# Reading a nanobody interface on Ribonuclease VapC, one swap at a time

Target, Ribonuclease VapC from Bacteria: MLRAVIDTHALIWYLYGDSRLSLTARNFIEQVAEAGDQLAVSAITLAEMVYLGERERINPQTLERLIAEMASESTLLVEIPLNVAAVLTLKDVPRDIVPELPDRIITATAVSLKLPIITRDRKIQASAISVIW
Starting nanobody: QVQLQESGGGLVQPGGSLRLSCAASGLVLSFFVASWYRQAPGKERELVATTSTSGSSTQYADSVKGRFTISRDNAKNTVSLQMNSLKPEDTAVYYCNLKSDGLELGLDYWGQGTQVTVSS

Predicted starting complex, target first:
Amino acid sequence: MLRAVIDTHALIWYLYGDSRLSLTARNFIEQVAEAGDQLAVSAITLAEMVYLGERERINPQTLERLIAEMASESTLLVEIPLNVAAVLTLKDVPRDIVPELPDRIITATAVSLKLPIITRDRKIQASAISVIW
Amino acid sequence: QVQLQESGGGLVQPGGSLRLSCAASGLVLSFFVASWYRQAPGKERELVATTSTSGSSTQYADSVKGRFTISRDNAKNTVSLQMNSLKPEDTAVYYCNLKSDGLELGLDYWGQGTQVTVSS
């Protein structure tokens, strides 16, 4: 059962145990894992990891390891492709609040799925979506 | 919270075997290089074995080569050390260690240790 959409930075911080992930977000993710439930990872997050690796902002092998994790049995992380429903939902995520297209796509994915988003940016006000942080 | 919990230590006779386990939570193990260290009383902590993030590459201290086997199960977030043909000089506290290879991401994490005593 999908419980939330996780944004790019929160996901990376979780994977590496990085302290920039809030305690609230980490506890939520661990509760989802313990329940055998899942987190949605947007395909745009995967694309962002390609860019981050190319710019040496993260280990370039991070994406390959994430893909292997998502392919494992009992995986916590499930890829969500960018589909028409998410694209149409961009209209409900105001550009003046979420100006960067990747963040807007991730937010629209959460709105389309009617799920909260795990993100440090508490200013995201994309309609009825809740933020976990 | 990130936590490492070692288990499997104990008292064993020379020539015996033990299997140590390290369970990690709050992170994803496949993003870390995993190692076992040990520290005998009055000595410095020393590397025993290390394994790459996938487990495809391993290295061992000369003193344990051929007797100890490090392994990892990334799906279960666990690292193990199979210790065979134990000798009195293997007596130490054994520590699980995880090192991030994410450049500026993550930290080194250490368990609290598990005692291994090899004595007749």
């Amino acid at each position: 059962m999908l419980r939330a959409v996780i944004d790019t930075h929160a996901l990376i911080w979780y994977l590496y145990g990085d302290s920039r992930l809030s305690l609230t977000a980490r506890n939520f993710i661990e509760q989802v894992a313990e329940a055998g439930d899942q987190l949605a990872v947007s395909a745009i997050t995967l694309a962002e990891m390609v860019y981050l690796g190319e710019r040496e902002r993260i280990n370039p092998q991070t994406l390959e390891r994430l893909i292997a994790e998502m392919a494992s049995e009992s995986t916590l992380l499930v890829e969500i492709p960018l589909n028409v429903a998410a694209v149409l939902t961009l209209k409900d995520v105001p550009r003046d609040i979420v100006p960067e297209l990747p963040d807007r796509i991730i937010t629209a994915t959460a709105v389309s799925l009617k799920l909260p988003i795990i993100t440090r940016d508490r200013k995201i006000q994309a309609s009825a979506i809740s933020v976990i942080w | 919270q990130v936590q490492l919990q070692e288990s499997g230590g104990g008292l064993v006779q020379p020539g015996g075997s033990l299997r140590l386990s390290c369970a990690a939570s709050g992170l994803v193990l496949s993003f870390f290089v995993a190692s076992w260290y040990r520290q005998a009383p009055g000595k410095e902590r020393e590397l025993v074995a290390t394994t790459s993030t996938s487990g495809s590459s391993t290295q061992y201290a000369d003193s344990v080569k051929g007797r100890f086997t490090i392994s990892r199960d990334n799906a279960k977030n666990t690292v193990s050390l199979q210790m065979n043909s134990l000798k009195p000089e293997d007596t130490a506290v054994y520590y699980c260690n995880l090192k991030s290879d994410g450049l500026e991401l993550g930290l080194d994490y250490w368990g609290q240790g598990t005692q291994v005593t090899v004595s007749s």

Residues are numbered sequentially along each chain as shown. VapC proteins are best known as the toxin halves of bacterial toxin-antitoxin pairs.

The site combines helices and loops. One helical stretch offers Ile12, Tyr14, Leu15 and Tyr16, and leads into a loop with Gly17 and Asp18. Other helices supply Arg26, Glu30, Thr62, Arg65, Leu66 and Glu69, while Ile58 and Asn59 sit in a second loop. It is a mixed surface: greasy and aromatic patches, charged residues and exposed backbone. The nanobody meets it mainly with CDR1 and CDR3, with help from Thr53 in CDR2.

Everything said here about structure and binding comes from a prediction model, not from a laboratory experiment. Each step makes one swap in the reference, the best-ranked design so far, and the swap is kept only if the new design ranks better.

## 1. S30G

Q: Ser30 in the binder's CDR1 hydrogen-bonds to the target's Glu69. What happens when glycine removes that side chain?

A: The design ranks about the same, so the reference stays as it is. Gly30 no longer reaches Glu69 and only grazes the target's Arg65. The lost hydrogen bond probably contributes little to predicted binding.

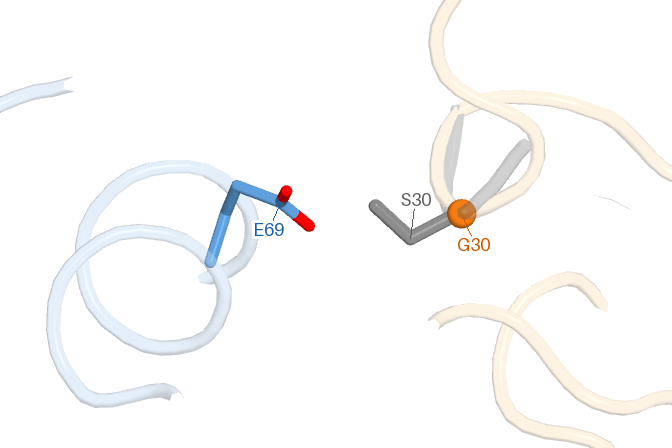
Close-up of S30G, with the old side chain in gray, the new one in orange and the target's Glu69 in blue. Here and below, any dashes link polar atoms that lie close in one sampled model; the text follows the consensus of the predictions, so the two can differ.

## 2. S100P

Q: Ser100 in CDR3 makes only slight contact with the target's Tyr16. Can proline, which is rigid and less polar, take its place?

A: This one ranks worse, and the serine stays. The model does not settle on a reliable placement, so there are no new contacts to interpret. Proline's stiffness may disturb the shape of the loop.

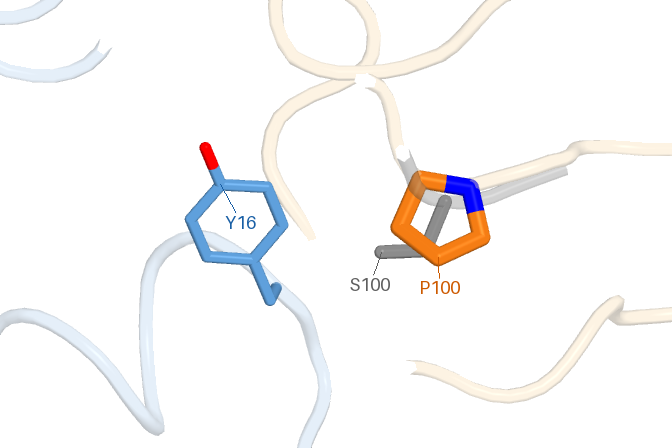
Close-up of S100P beside the target's Tyr16.

## 3. F31Y

Q: Phe31 in CDR1 lies against the target's Leu15, Tyr16, Thr62, Arg65 and Leu66. Does it matter if tyrosine adds a hydroxyl to the ring?

A: It does: the swap ranks worse and is dropped. The predicted pose is too uncertain to show where Tyr31 goes. A likely reason is that the added polar group suits this largely greasy contact poorly.

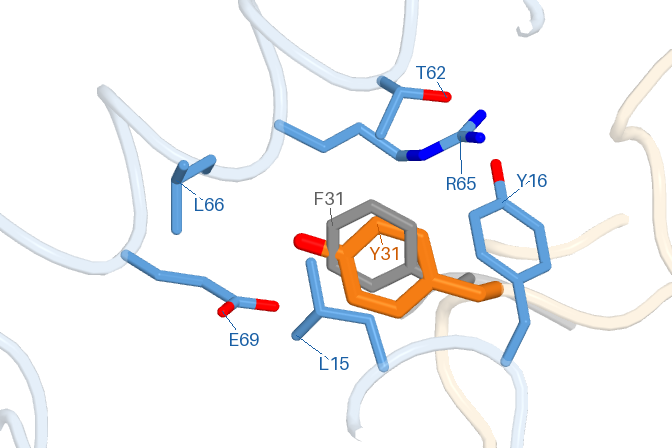
Close-up of F31Y among the target's Leu15, Tyr16, Thr62, Arg65, Leu66 and Glu69.

## 4. G102F

Q: Gly102 in CDR3 lightly touches the target's Tyr16 and Asn59. Could a large aromatic side chain make more of this spot?

A: With phenylalanine the design ranks worse, and the reference keeps its glycine. No dependable pose emerges. Perhaps the ring is simply too bulky for a place where glycine sits close to the target.

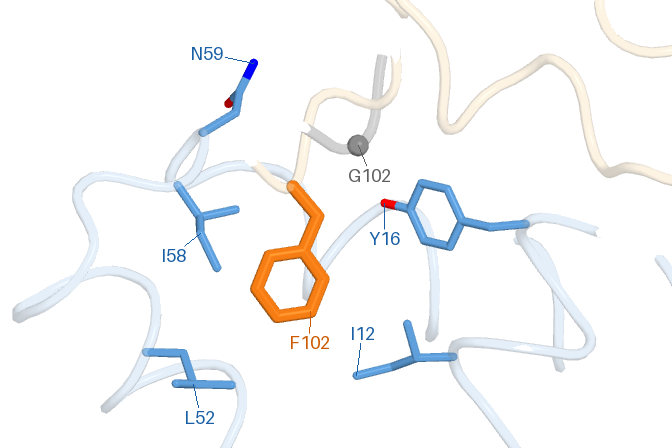
Close-up of G102F near the target's Ile12, Tyr16, Leu52, Ile58 and Asn59.

## 5. L103K

Q: Next along CDR3, Leu103 packs against the target's Ile58 and Asn59. What if lysine brings a positive charge here?

A: The lysine version ranks worse, so Leu103 remains. Its interface is not modelled with confidence. Replacing a greasy side chain with a charged one probably costs favorable packing, notably against Ile58.

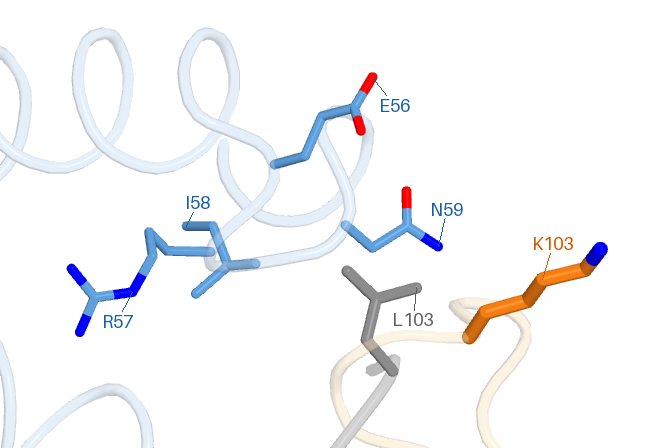
Close-up of L103K by the target's Glu56, Arg57, Ile58 and Asn59.

## 6. D101G

Q: Asp101 in CDR3 forms a salt bridge with the target's Arg65 and hydrogen-bonds to Asn59 through both its side chain and its backbone. What is left if glycine replaces it?

A: The design ranks far worse, and the aspartate is retained. The model offers no trustworthy pose. Glycine has no charge to pair with Arg65, which is the likeliest reason for the drop.

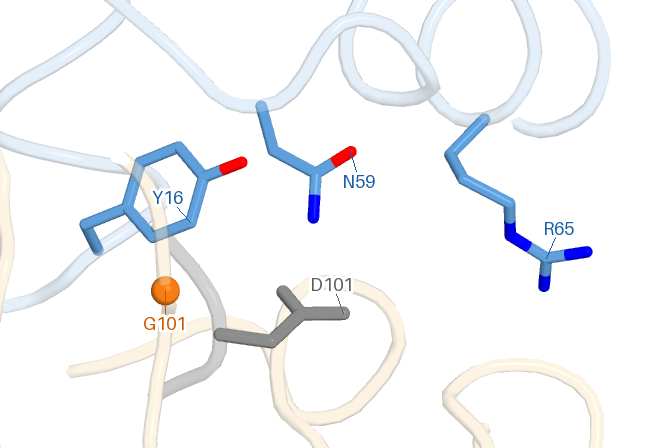
Close-up of D101G with the target's Tyr16, Asn59 and Arg65.

## 7. L27R

Q: Leu27 in CDR1 skims the target's Tyr14, Leu15, Gly17 and Glu30. Does arginine, long and positively charged, fit here?

A: The result ranks far worse, and the reference is unchanged. With the complex poorly defined, any pairing with the acidic Glu30 remains unseen. Arginine's size and charge may be a poor match for a spot that held a greasy side chain.

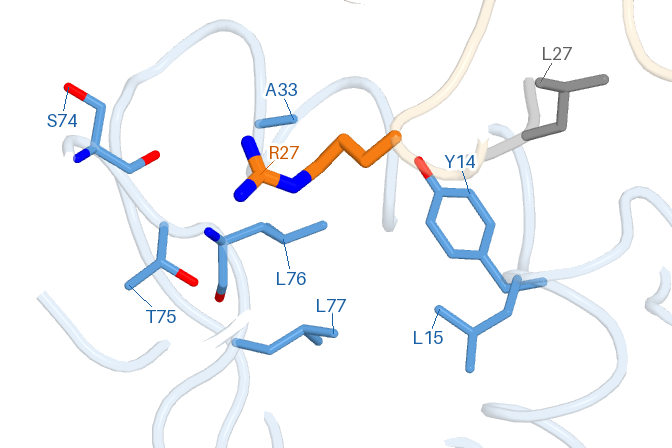
Close-up of L27R, laid onto the earlier design's pose, with the target's Tyr14, Leu15, Ala33, Ser74, Thr75, Leu76 and Leu77.

## 8. F31N

Q: Back at Phe31, which packs against the target's Leu15, Tyr16, Thr62, Arg65 and Leu66, what does asparagine do?

A: It ranks far worse, and the phenylalanine stays. Again the prediction gives no firm position for the new residue. Asparagine is smaller, polar and not aromatic, so it probably cannot replace the greasy contact.

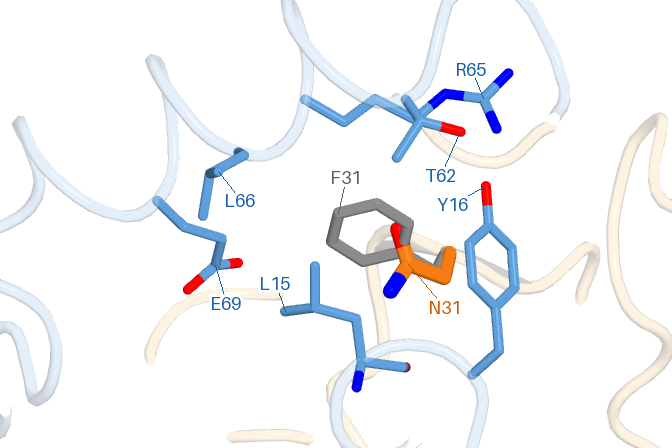
Close-up of F31N, laid onto the earlier design's pose, with the target's Leu15, Tyr16, Thr62, Arg65, Leu66 and Glu69.

## 9. S100Y

Q: Ser100, which has only a light touch on the target's Tyr16, is swapped again, this time for tyrosine. Can a big aromatic residue find a partner here?

A: Apparently not, as the design ranks far worse and the serine is kept. The binding arrangement cannot be read with confidence. Tyrosine's bulk is a plausible problem at a position occupied by a small residue.

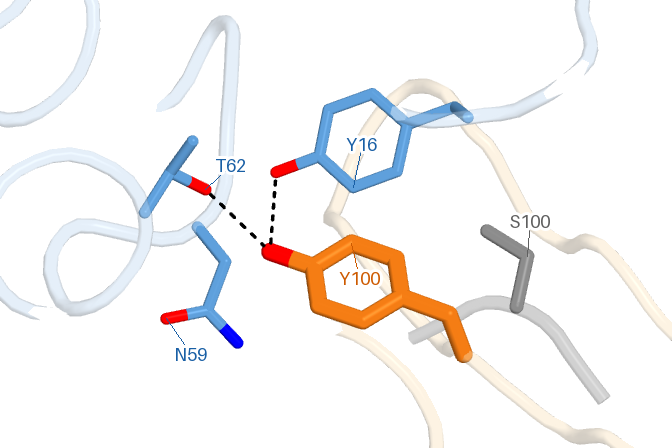
Close-up of S100Y near the target's Tyr16, Asn59 and Thr62.

## 10. F32H

Q: Phe32, beside Phe31 in CDR1, packs against the target's Tyr16. What changes when histidine, a smaller and more polar ring, takes over?

A: The design ranks far better and becomes the new reference. His32 still packs on Tyr16, and its side chain now also hydrogen-bonds to that residue's backbone. Elsewhere, the binder's Leu27 and Tyr109 now pack on the target's Gly17. Histidine probably helps by pairing ring packing with a polar contact.

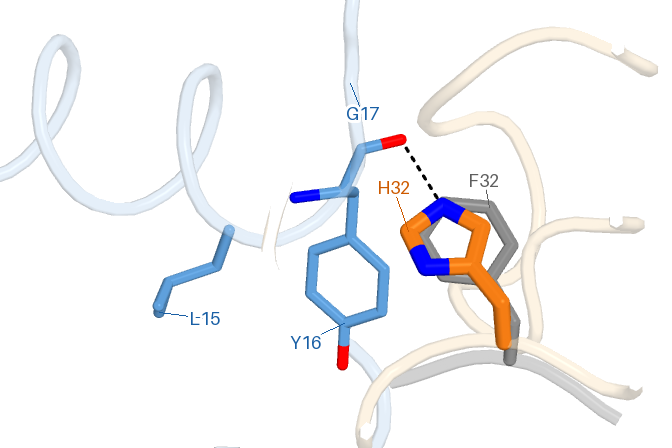
Close-up of F32H with the target's Leu15, Tyr16 and Gly17.

## 11. L107G

Q: With His32 in place, Leu107 in CDR3 makes faint contact with the target's Tyr16, Gly17 and Ser19. What if its side chain is removed altogether?

A: The glycine version ranks better and is carried forward, so the reference now holds both F32H and L107G. Gly107 only just meets Tyr16, and Leu27 and Tyr109 no longer pack on Gly17. Contacts are lost rather than gained, so they do not explain the improvement.

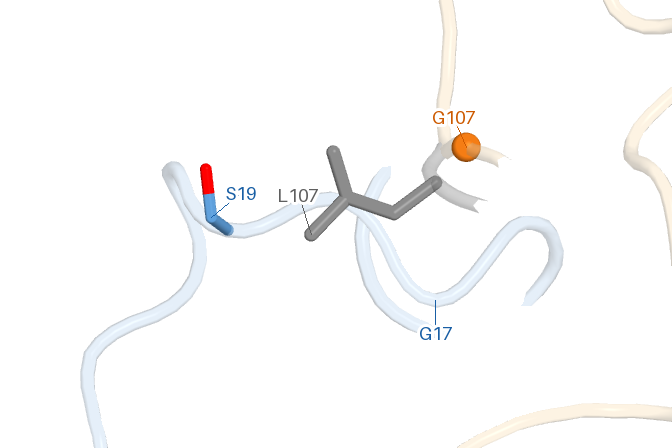
Close-up of L107G beside the target's Gly17 and Ser19.

## 12. G102D

Q: Gly102 still sits lightly against the target's Tyr16 and Asn59. Does a compact, negatively charged aspartate do more?

A: The ranking is about the same, and the reference keeps glycine. Asp102 packs on Tyr16 and its side chain hydrogen-bonds to the backbone of Asn59, while Leu27 again packs on Gly17. Against that, Asp101 loses its backbone hydrogen bond to Asn59, and Leu103 its packing on Ile58 and Asn59. The gains and losses may roughly cancel.

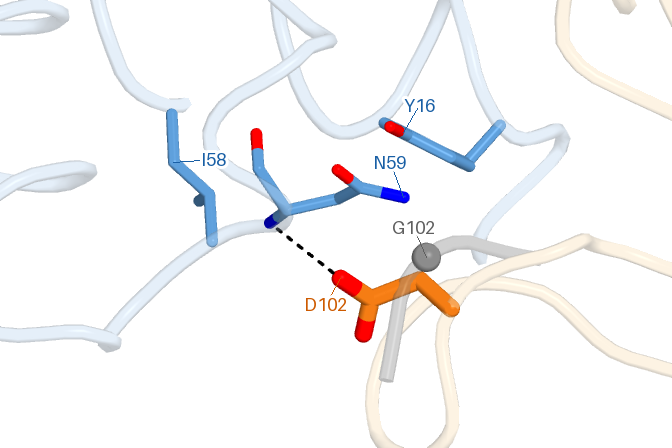
Close-up of G102D with the target's Tyr16, Ile58 and Asn59.

## 13. G26S

Q: At the start of CDR1, Gly26 uses its backbone to hydrogen-bond to the target's Arg26 and Glu30. Can serine add to that?

A: The serine design ranks worse and is set aside. Ser26 keeps those backbone bonds and also packs on both residues. However, the binder's Val2 loses its packing on Gly17, and Val28 its backbone-to-backbone bond with Leu15. Even a small added side chain may be too much here.

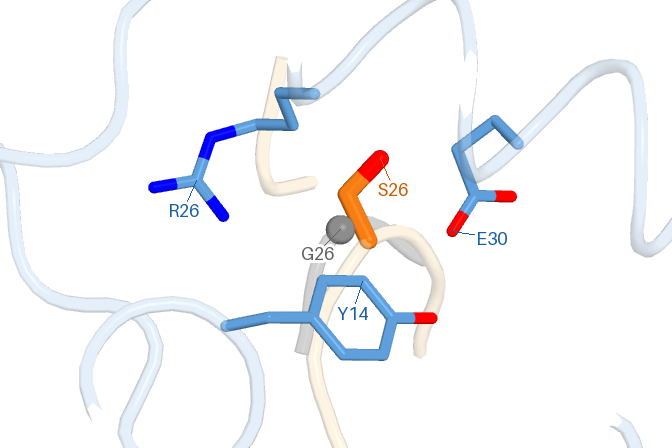
Close-up of G26S with the target's Tyr14, Arg26 and Glu30.

## 14. D101N

Q: In the current reference, Asp101 has its salt bridge to the target's Arg65 and a backbone hydrogen bond to Asn59. What if asparagine keeps the size but drops the charge?

A: It ranks worse, leaving the aspartate in place. Asn101 holds on to the backbone bond with Asn59, but the salt bridge is gone. That loss of charge pairing is the probable cause.

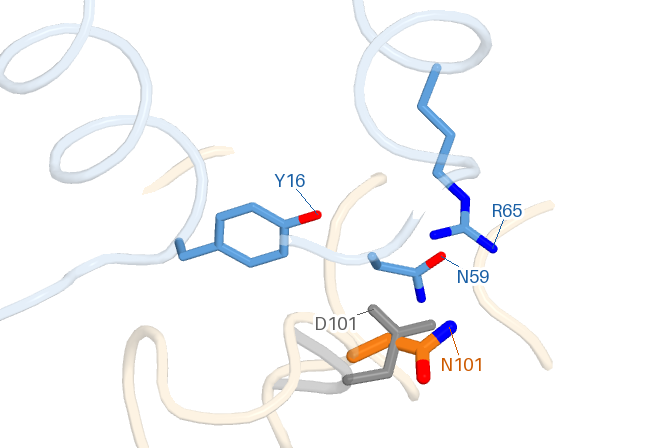
Close-up of D101N with the target's Tyr16, Asn59 and Arg65.

## 15. G102R

Q: Gly102, lightly placed against the target's Tyr16 and Asn59, gets one more swap. What does a long, positively charged arginine do?

A: The design ranks far worse, so glycine stays. Arg102 finds plenty to touch: its side chain hydrogen-bonds to the backbone of Glu56 and packs on Ile58 and Asn59. Leu103 loses its packing on those last two, and Asp101 trades its backbone bond to Asn59 for a side-chain one. G102D also cost Leu103 its packing without a clear drop, so arginine's size or charge is the likelier trouble.

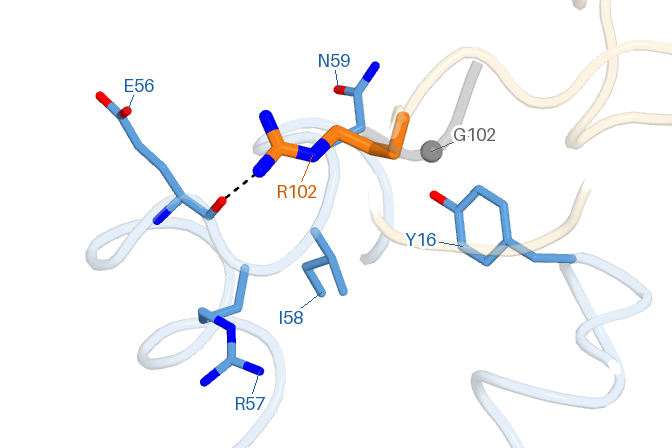
Close-up of G102R with the target's Tyr16, Glu56, Arg57, Ile58 and Asn59.

## The design that comes out on top

The best-ranked design carries F32H and L107G, and it ranks far better than the starting nanobody.

Final nanobody: QVQLQESGGGLVQPGGSLRLSCAASGLVLSFHVASWYRQAPGKERELVATTSTSGSSTQYADSVKGRFTISRDNAKNTVSLQMNSLKPEDTAVYYCNLKSDGLELGGDYWGQGTQVTVSS

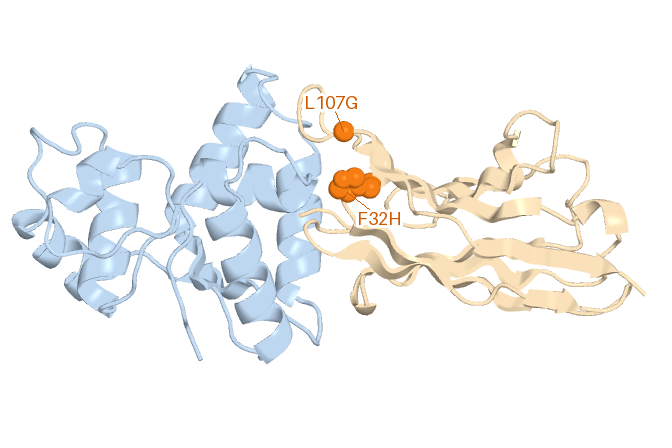
The whole final complex, with the target in pale blue, the binder in pale orange and the side chains that differ from the start as orange spheres.

## What this target wants from a binder

The predictions favor a greasy, aromatic residue at binder position 31, set against the target's Leu15, Tyr16 and Leu66. Phenylalanine outranks both tyrosine and asparagine there. Next door, position 32 favors histidine, which packs on Tyr16 and hydrogen-bonds to its backbone.

In CDR3, position 101 calls for a negative charge facing the target's Arg65, since both glycine and the similarly sized asparagine rank lower. Position 103 favors leucine over lysine beside Ile58, though G102D shows that its packing can be lost without a clear penalty.

Several places seem to reward restraint. Glycine is preferred to serine at 26 and to leucine at 107, although the contacts leave the second case unexplained. Position 102 tolerates aspartate but not phenylalanine or arginine, and position 100 favors serine over proline or tyrosine. Arginine at 27 is best avoided, while the hydrogen bond from Ser30 looks dispensable.

The broader lesson is that more contacts do not guarantee a better prediction: G102R gains several and falls far behind, while L107G loses some and moves ahead.